# Side-chain changes in a minibinder for a SnoaL-like protein

The starting design was a 64-residue minibinder that rested two helices and a loop against its target, a bacterial SnoaL-like domain-containing protein. All structures and binding outcomes described here were computed rather than measured.

Target sequence: MLFENQGRKNIGIIEAWVDAFNRADAQLLASLYAEGATNHLMMQQPVIGRSNIREAFQQEFEEAQMFCIIEKIEGENHWATLEWKDPNGLKGHGYFEIKDEKIVFQRGYWDKLSFLHFHSPNQSRN

Starting binder: PKSPEQIEIGRLAYILRILEEAAPGVLEEEDVPDEEPEQPFNLSKKEMKEVMINIKERLKRLLQ

A model of the two together, with the target as the first chain:
């Protein structure tokens, strides 16, 4: 009963995460995290705590209007993964650990080859 | 609502800030060693410098 729905609930949490991100709503996005959650995005220092995570996203949204297109979500009892792209084709990956329907740990990456394609001098072939 | 150009400026500035925090002072280094990053999925210091140079040139053209 609960076992059959847990992966689906975790997928739903990631869908809510993407929705909040695409709305640039740092308060709503942070509400998906546990109070002591850690978010460790590529090349950045870990951000610890729901409040600090909210502030980090608020700063990002003030600097950039990013958009996340879901390519794939996988959900299991205690974790979920997200494969995404932006409208230009820049790709990324997210890993989320989930407890009590809150994100307790997140690790995120831009796909290195995709990132270098868009931002390296060799990308000029576009 | 922001124009596509303003959105691109914001994205580039954001990425530049992340790289500058990850590799402080790398733009002032003439000969950055071609060393592997601590983790294989991270950018190397040399790759970060090359990206930062490219981003700064793109920003210059967009901001004129």

On the binder's first helix, R11 and R17 formed salt bridges with target D86 and E63, respectively, and Y14 hydrogen-bonded to target E60. Binder L43, in the loop, lay against target M43, K112, F115 and L116. On the second helix, binder E47 paired with target K112. Each candidate was made from the best design so far, called the template.

## 1. I18->Q/L43->I

Binder I18 touched target Q44 and W110, while binder L43 touched target M43, K112, F115 and L116. With both changes engineered in, the target was predicted to find the binder a looser partner. No reliable pose emerged. Added polarity at 18 or altered branching at 43 may have spoiled the packing.

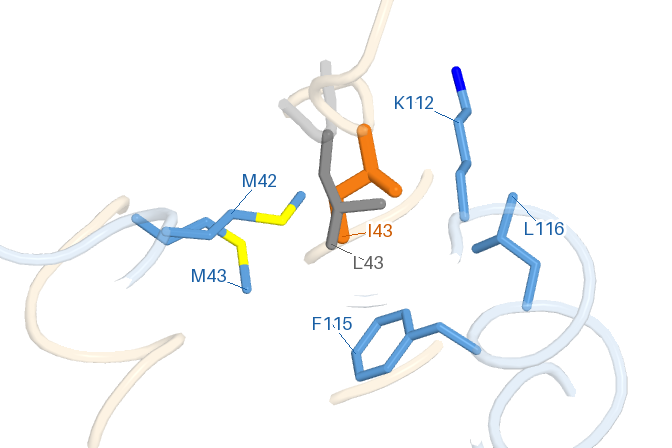
Binder L43->I, with the old side chain gray, the new one orange, and target M42, M43, K112, F115 and L116 blue. The close-ups each come from a single predicted structure, whose polar contacts are dashed; a bond that most other predictions lack is treated as absent in the text.

## 2. G10->F

Binder G10 only grazed target E63 and A64. The G10->F candidate's affinity was estimated to be lower than the template's. Its placement was uncertain, and a rigid aromatic ring may have been too bulky for this spot.

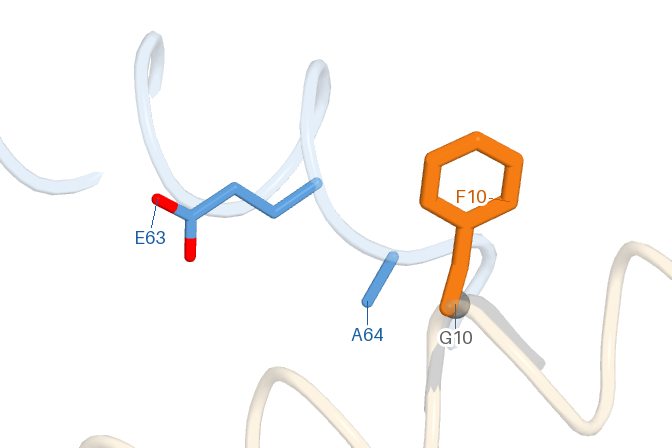
Binder G10->F beside target E63 and A64.

## 3. I55->Y

Binder I55, on the second helix, made marginal contact with target H119. The I55->Y substitution was predicted to reduce affinity sharply. Without a dependable model of the complex, the contacts offered no explanation.

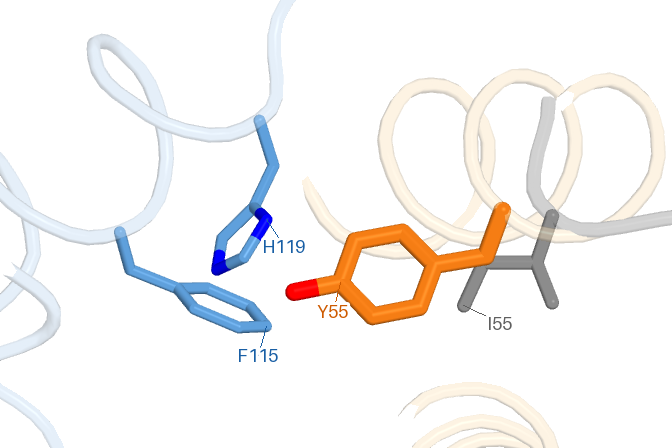
Binder I55->Y with target F115 and H119.

## 4. N54->V

Binder N54 hydrogen-bonded to the backbone of target H119 and touched target H119 and P121. Bearing N54->V, the binder was expected to bind less strongly. No clear pose was found, but valine's side chain cannot form that hydrogen bond and suits helices poorly, either of which could have contributed.

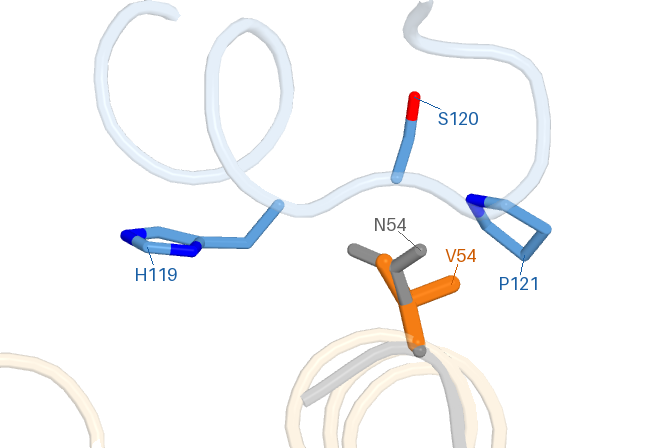
Binder N54->V near target H119, S120 and P121.

## 5. N42->E

Binder N42, in the loop, touched target M43 and made a backbone hydrogen bond to target K112. The modeled interaction gained strength over the template's, and N42->E was carried forward.

The glutamate kept the backbone bond and leaned on target M42. Binder E50 also reached target P121, while binder M48 left target M43. A negative charge probably suited a surface bearing target R107 and K112, although no new salt bridge appeared in this model.

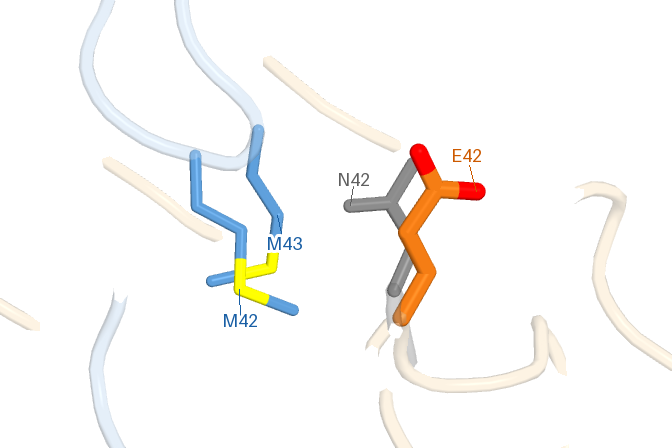
Binder N42->E beside target M42 and M43.

## 6. G10->S

Binder G10 still sat at the fringe of target E63 and A64. For this binder, G10->S was predicted to be about neutral for binding, so the template kept glycine. Serine brushed the same residues, apparently too small to add or disturb much.

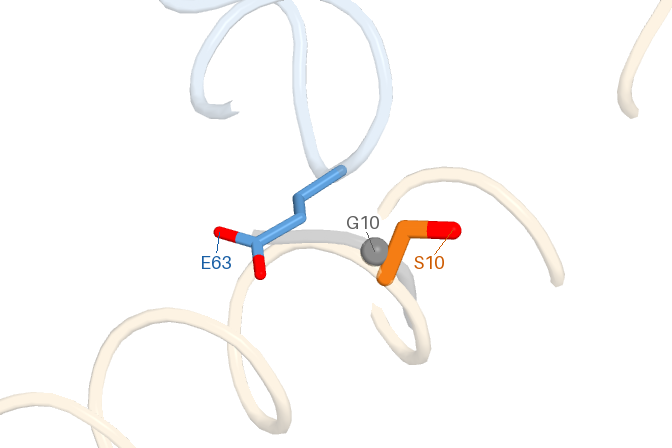
Binder G10->S near target E63.

## 7. I15->N/E42->I

Binder I15 lay against target W110, F115 and H119, and binder E42 contacted target M42 and K112. With I15->N/E42->I built in, the binder was predicted to be a far looser partner. It could not be placed with confidence. Putting a polar amide against aromatic rings and removing the loop's new charge were both plausible costs.

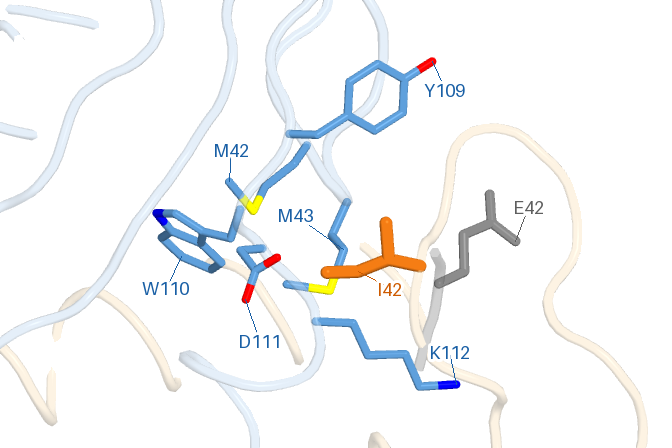
Binder E42->I with target M42, M43, Y109, W110, D111 and K112.

## 8. F41->R/V51->F

Binder F41 touched target M42 and Y109, and binder V51, on the second helix, touched target F115 and H119. This candidate's affinity was estimated to be far below the template's. Its pose was unresolved. Arginine may have been repelled by the target's nearby positive charges, or phenylalanine may have overfilled valine's space.

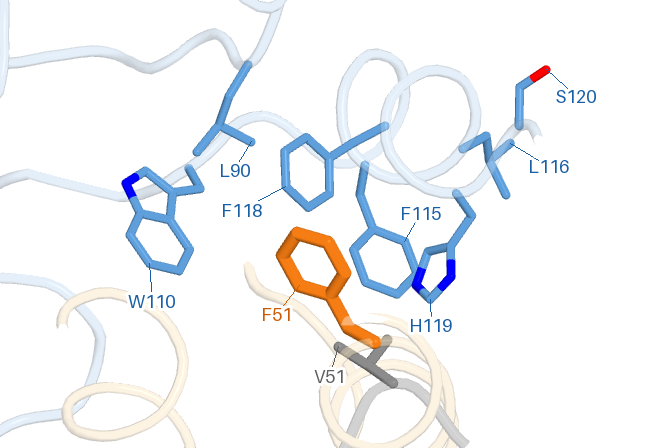
Binder V51->F amid target L90, W110, F115, L116, F118 and H119.

## 9. I18->L/V51->F

Binder I18 rested on target Q44 and W110, and binder V51 on target F115 and H119. The paired substitutions were predicted to reduce affinity greatly. Again no trustworthy pose resulted. Two large losses sharing V51->F suggested crowding at 51, though that change was never tested alone.

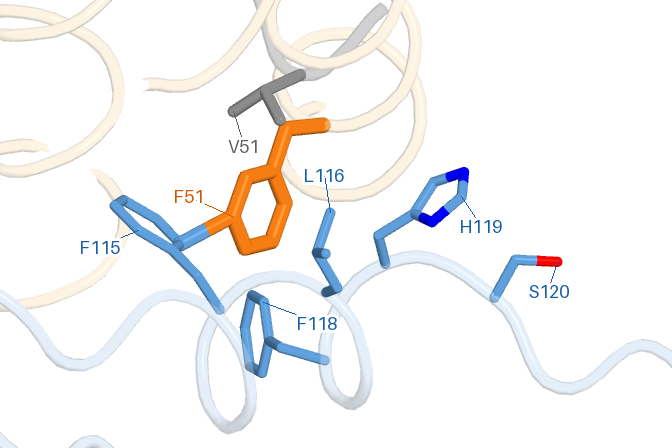
Binder V51->F with target F115, L116, F118, H119 and S120.

## 10. G10->E/I55->F

Binder G10 scarcely reached target E63 and A64, and binder I55 only skimmed target H119. Bearing G10->E/I55->F, the binder was predicted to bind more strongly, and both changes entered the template.

The pose shifted. Binder E10 met target A64, and binder F55 settled against target L90, F115 and F118. Binder R11 gained contacts with target Q65 and P87, including a hydrogen bond to the Q65 backbone, while binder I15, L43 and E50 lost target H119, F115 and P121, respectively. Burying a ring in a hydrophobic patch was a plausible benefit, but neither change could be credited alone.

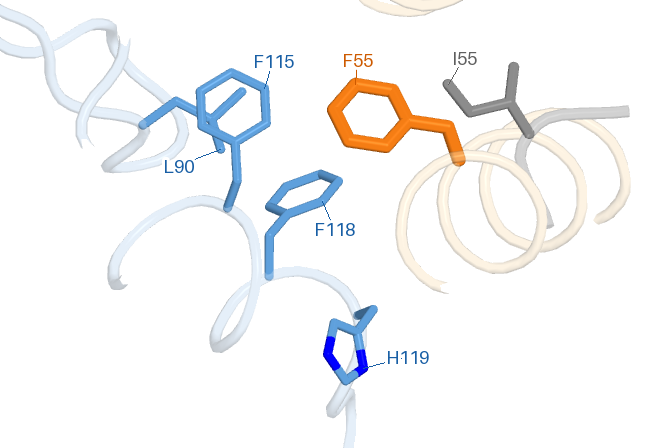
Binder I55->F with target L90, F115, F118 and H119.

## 11. E47->L

Binder E47 formed a salt bridge with target K112 and touched target L116. The modeled interaction lost much of its strength against the template. No convincing pose remained. Leucine could offer packing but no charge, so the missing salt bridge was the likely cause.

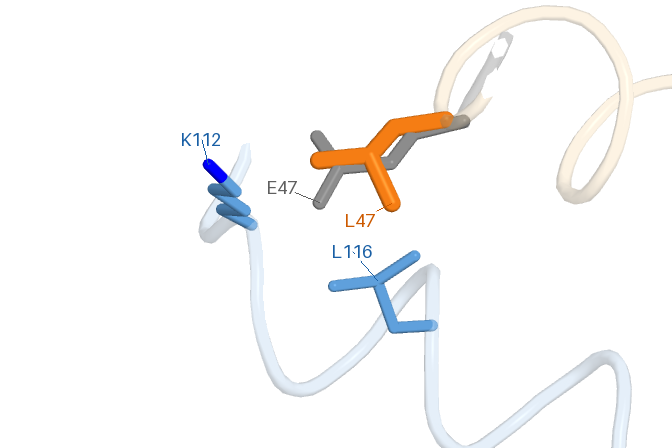
Binder E47->L, laid onto the template's pose, with target K112 and L116.

## 12. E47->A/E50->K

Binder E47 paired with target K112, whereas binder E50 had no steady partner. For this binder, E47->A/E50->K was expected to hinder binding severely. The bound arrangement was uncertain. Loss of the salt bridge again fitted the result, although the added lysine may also have repelled target K112.

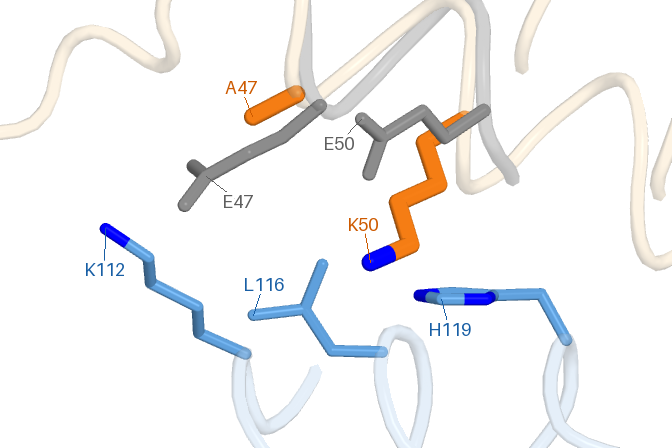
Binder E47->A/E50->K, laid onto the template's pose, with target K112, L116 and H119.

## 13. F55->Y

Binder F55 nestled against target L90, F115 and F118. With F55->Y engineered in, the target was predicted to find the binder a much looser partner. Modeling gave no firm pose. Tyrosine adds only a hydroxyl, and the cost of fitting and burying that polar group could explain both this result and that of I55->Y.

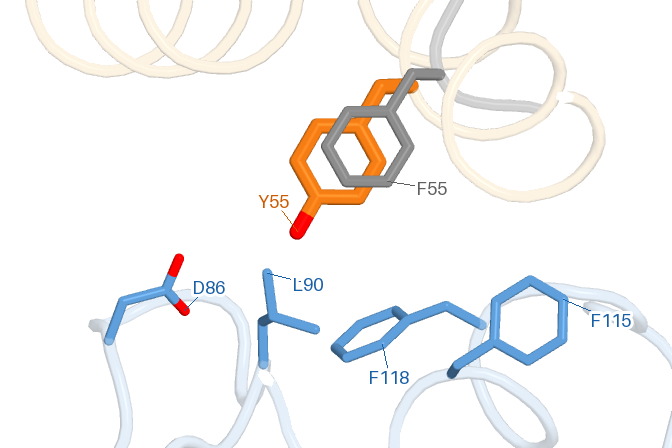
Binder F55->Y with target D86, L90, F115 and F118.

## 14. Q39->D

Binder Q39, in the loop, made no lasting contact with the target. The Q39->D candidate's affinity was estimated to be higher than the template's, and it became the new template.

Aspartate formed a salt bridge with target R107 and both touched and hydrogen-bonded to target Y109. Packing elsewhere adjusted, with binder L43 trading target L116 for W110. The gain probably came from giving two polar target side chains a complementary carboxylate.

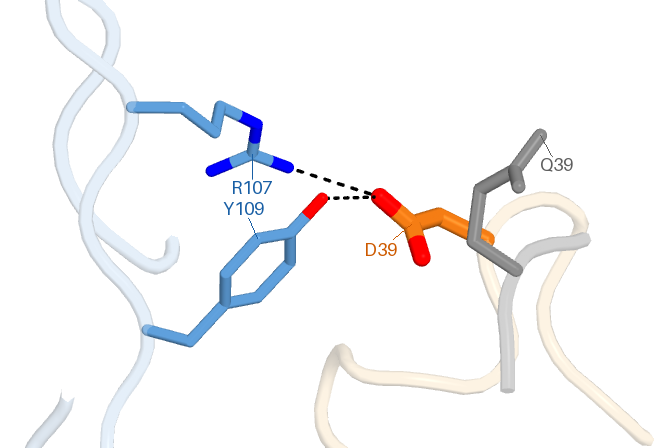
Binder Q39->D with target R107 and Y109, the old binder laid onto the new pose.

## 15. I18->Y

Binder I18 lay against target Q44 and W110. The I18->Y substitution was predicted to reduce affinity. Tyrosine kept both partners, reached target L41 and M42, and hydrogen-bonded to the latter's backbone, while binder R17 lost its packing against target E63. The contacts did not readily explain the loss, though the larger ring may have nudged the first helix.

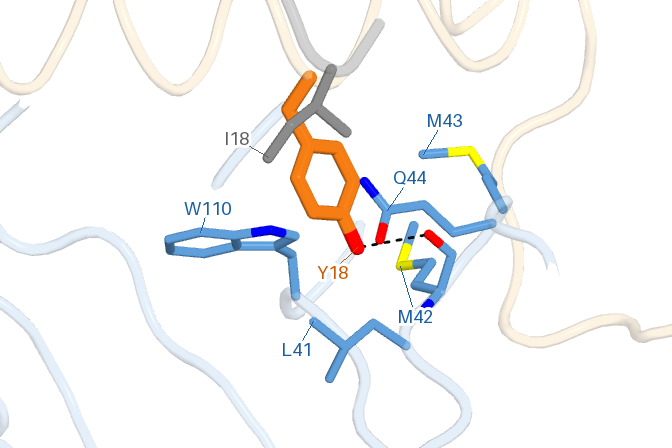
Binder I18->Y with target L41, M42, M43, Q44 and W110.

## 16. E8->R/M48->R

Binder E8, on the first helix, touched target N88, and binder M48, on the second, touched target M43. Bearing both arginines, the binder was expected to bind far less strongly. It had no well-defined pose. Either the charge reversal at 8 or a charge at the hydrophobic contact made by 48 could have been responsible.

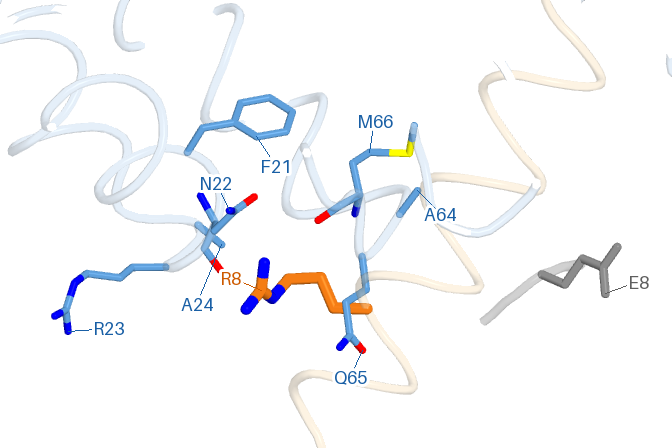
Binder E8->R, laid onto the template's pose, with target F21, N22, R23, A24, A64, Q65 and M66.

## 17. E8->K/D39->G

Binder E8 touched target N88, and binder D39 engaged target R107 and Y109. The computed interaction lost a great deal of strength against the template. Lysine merely brushed target N126, and glycine held no steady contact. Binder I18 and L19 left target W110, with L19 moving to target F115, and binder P40 lost its backbone bond to target K112. Removing the aspartate likely mattered, but the lysine may have shared the blame.

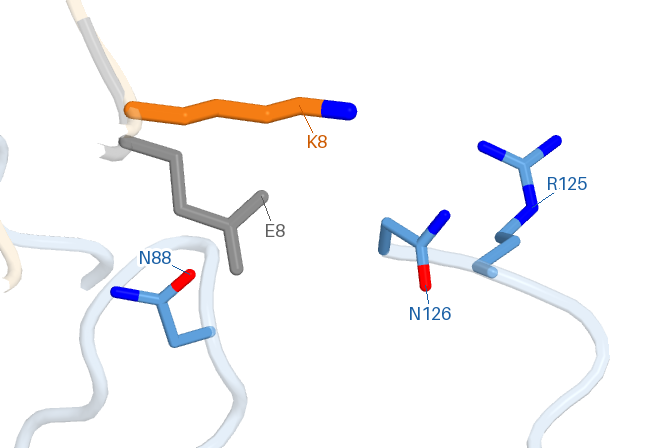
Binder E8->K with target N88, R125 and N126.

## 18. R11->A/A22->G

Binder R11 hydrogen-bonded to the backbone of target Q65 and touched target Q65, M66 and P87, while binder A22 touched target M43. For this binder, the pair was predicted to hinder binding greatly. A different pose appeared, with binder A11 and G22 faintly contacting target H93 and S114, respectively. Losing arginine's contacts, or loosening the helix with glycine, may have unseated the binder.

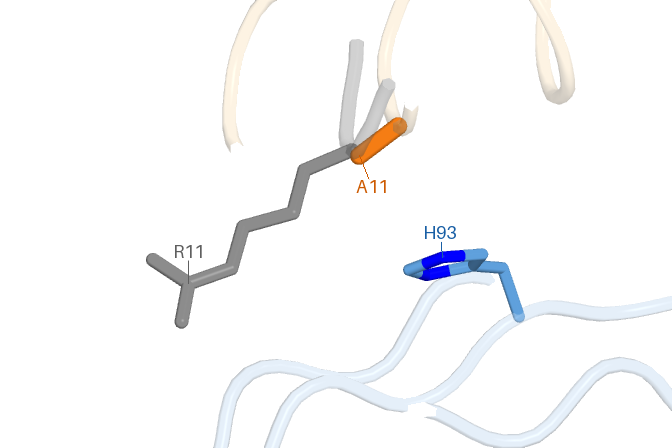
Binder R11->A near target H93, the old binder laid onto the new pose.

## 19. F41->G

Binder F41 rested on target Y109. With F41->G engineered in, the binder was predicted to be an essentially unchanged partner, and the template was retained. Glycine only grazed target M42, Y109 and K112, while binder I18 lost target W110 and binder E42 lost target Y109. The ring apparently contributed little despite lying at the interface.

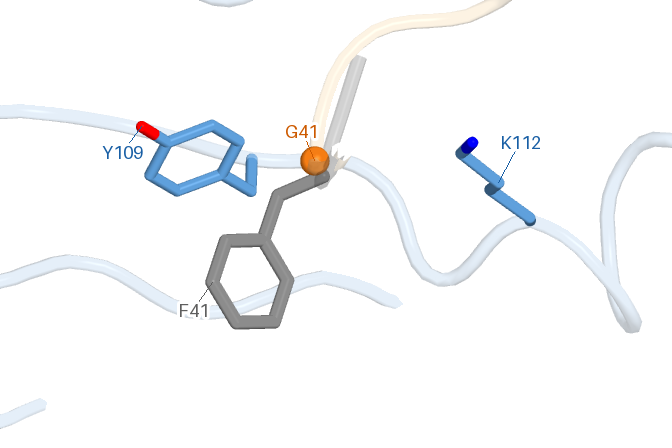
Binder F41->G with target Y109 and K112.

## The final design and the target's preferences

The best design was candidate 14, carrying G10->E/Q39->D/N42->E/I55->F. It was predicted to bind far better than the starting design, with a confidently modeled interface.

Final binder: PKSPEQIEIERLAYILRILEEAAPGVLEEEDVPDEEPEDPFELSKKEMKEVMINFKERLKRLLQ

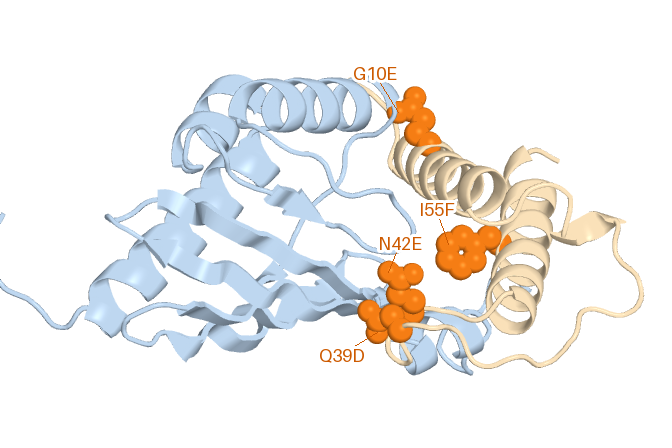
The final complex, with the target pale blue, the binder pale orange, and side chains that differ from the start as orange spheres.

The predictions favored acidic binder residues facing target R107 and K112: aspartate at 39 and glutamate at 42 and 47, each supported by a single change. They also favored phenylalanine at binder position 55, against target L90, F115 and F118.

Paired changes gave less certain support for keeping binder I15, I18 and L43 hydrophobic around target W110, a compact V51 beside target F115, and R11 against target Q65. Binder position 10 accepted glycine, serine or, alongside F55, glutamate, and position 41 did not need its ring.

In the binder, the predictions disfavored tyrosine at 18 or 55, phenylalanine at 10, and valine in place of the hydrogen-bonding N54. Every candidate that introduced lysine or arginine also fared far worse, although each carried a second change. Overall, the models favored complementary charge and closely fitted hydrophobic side chains over simply adding contacts.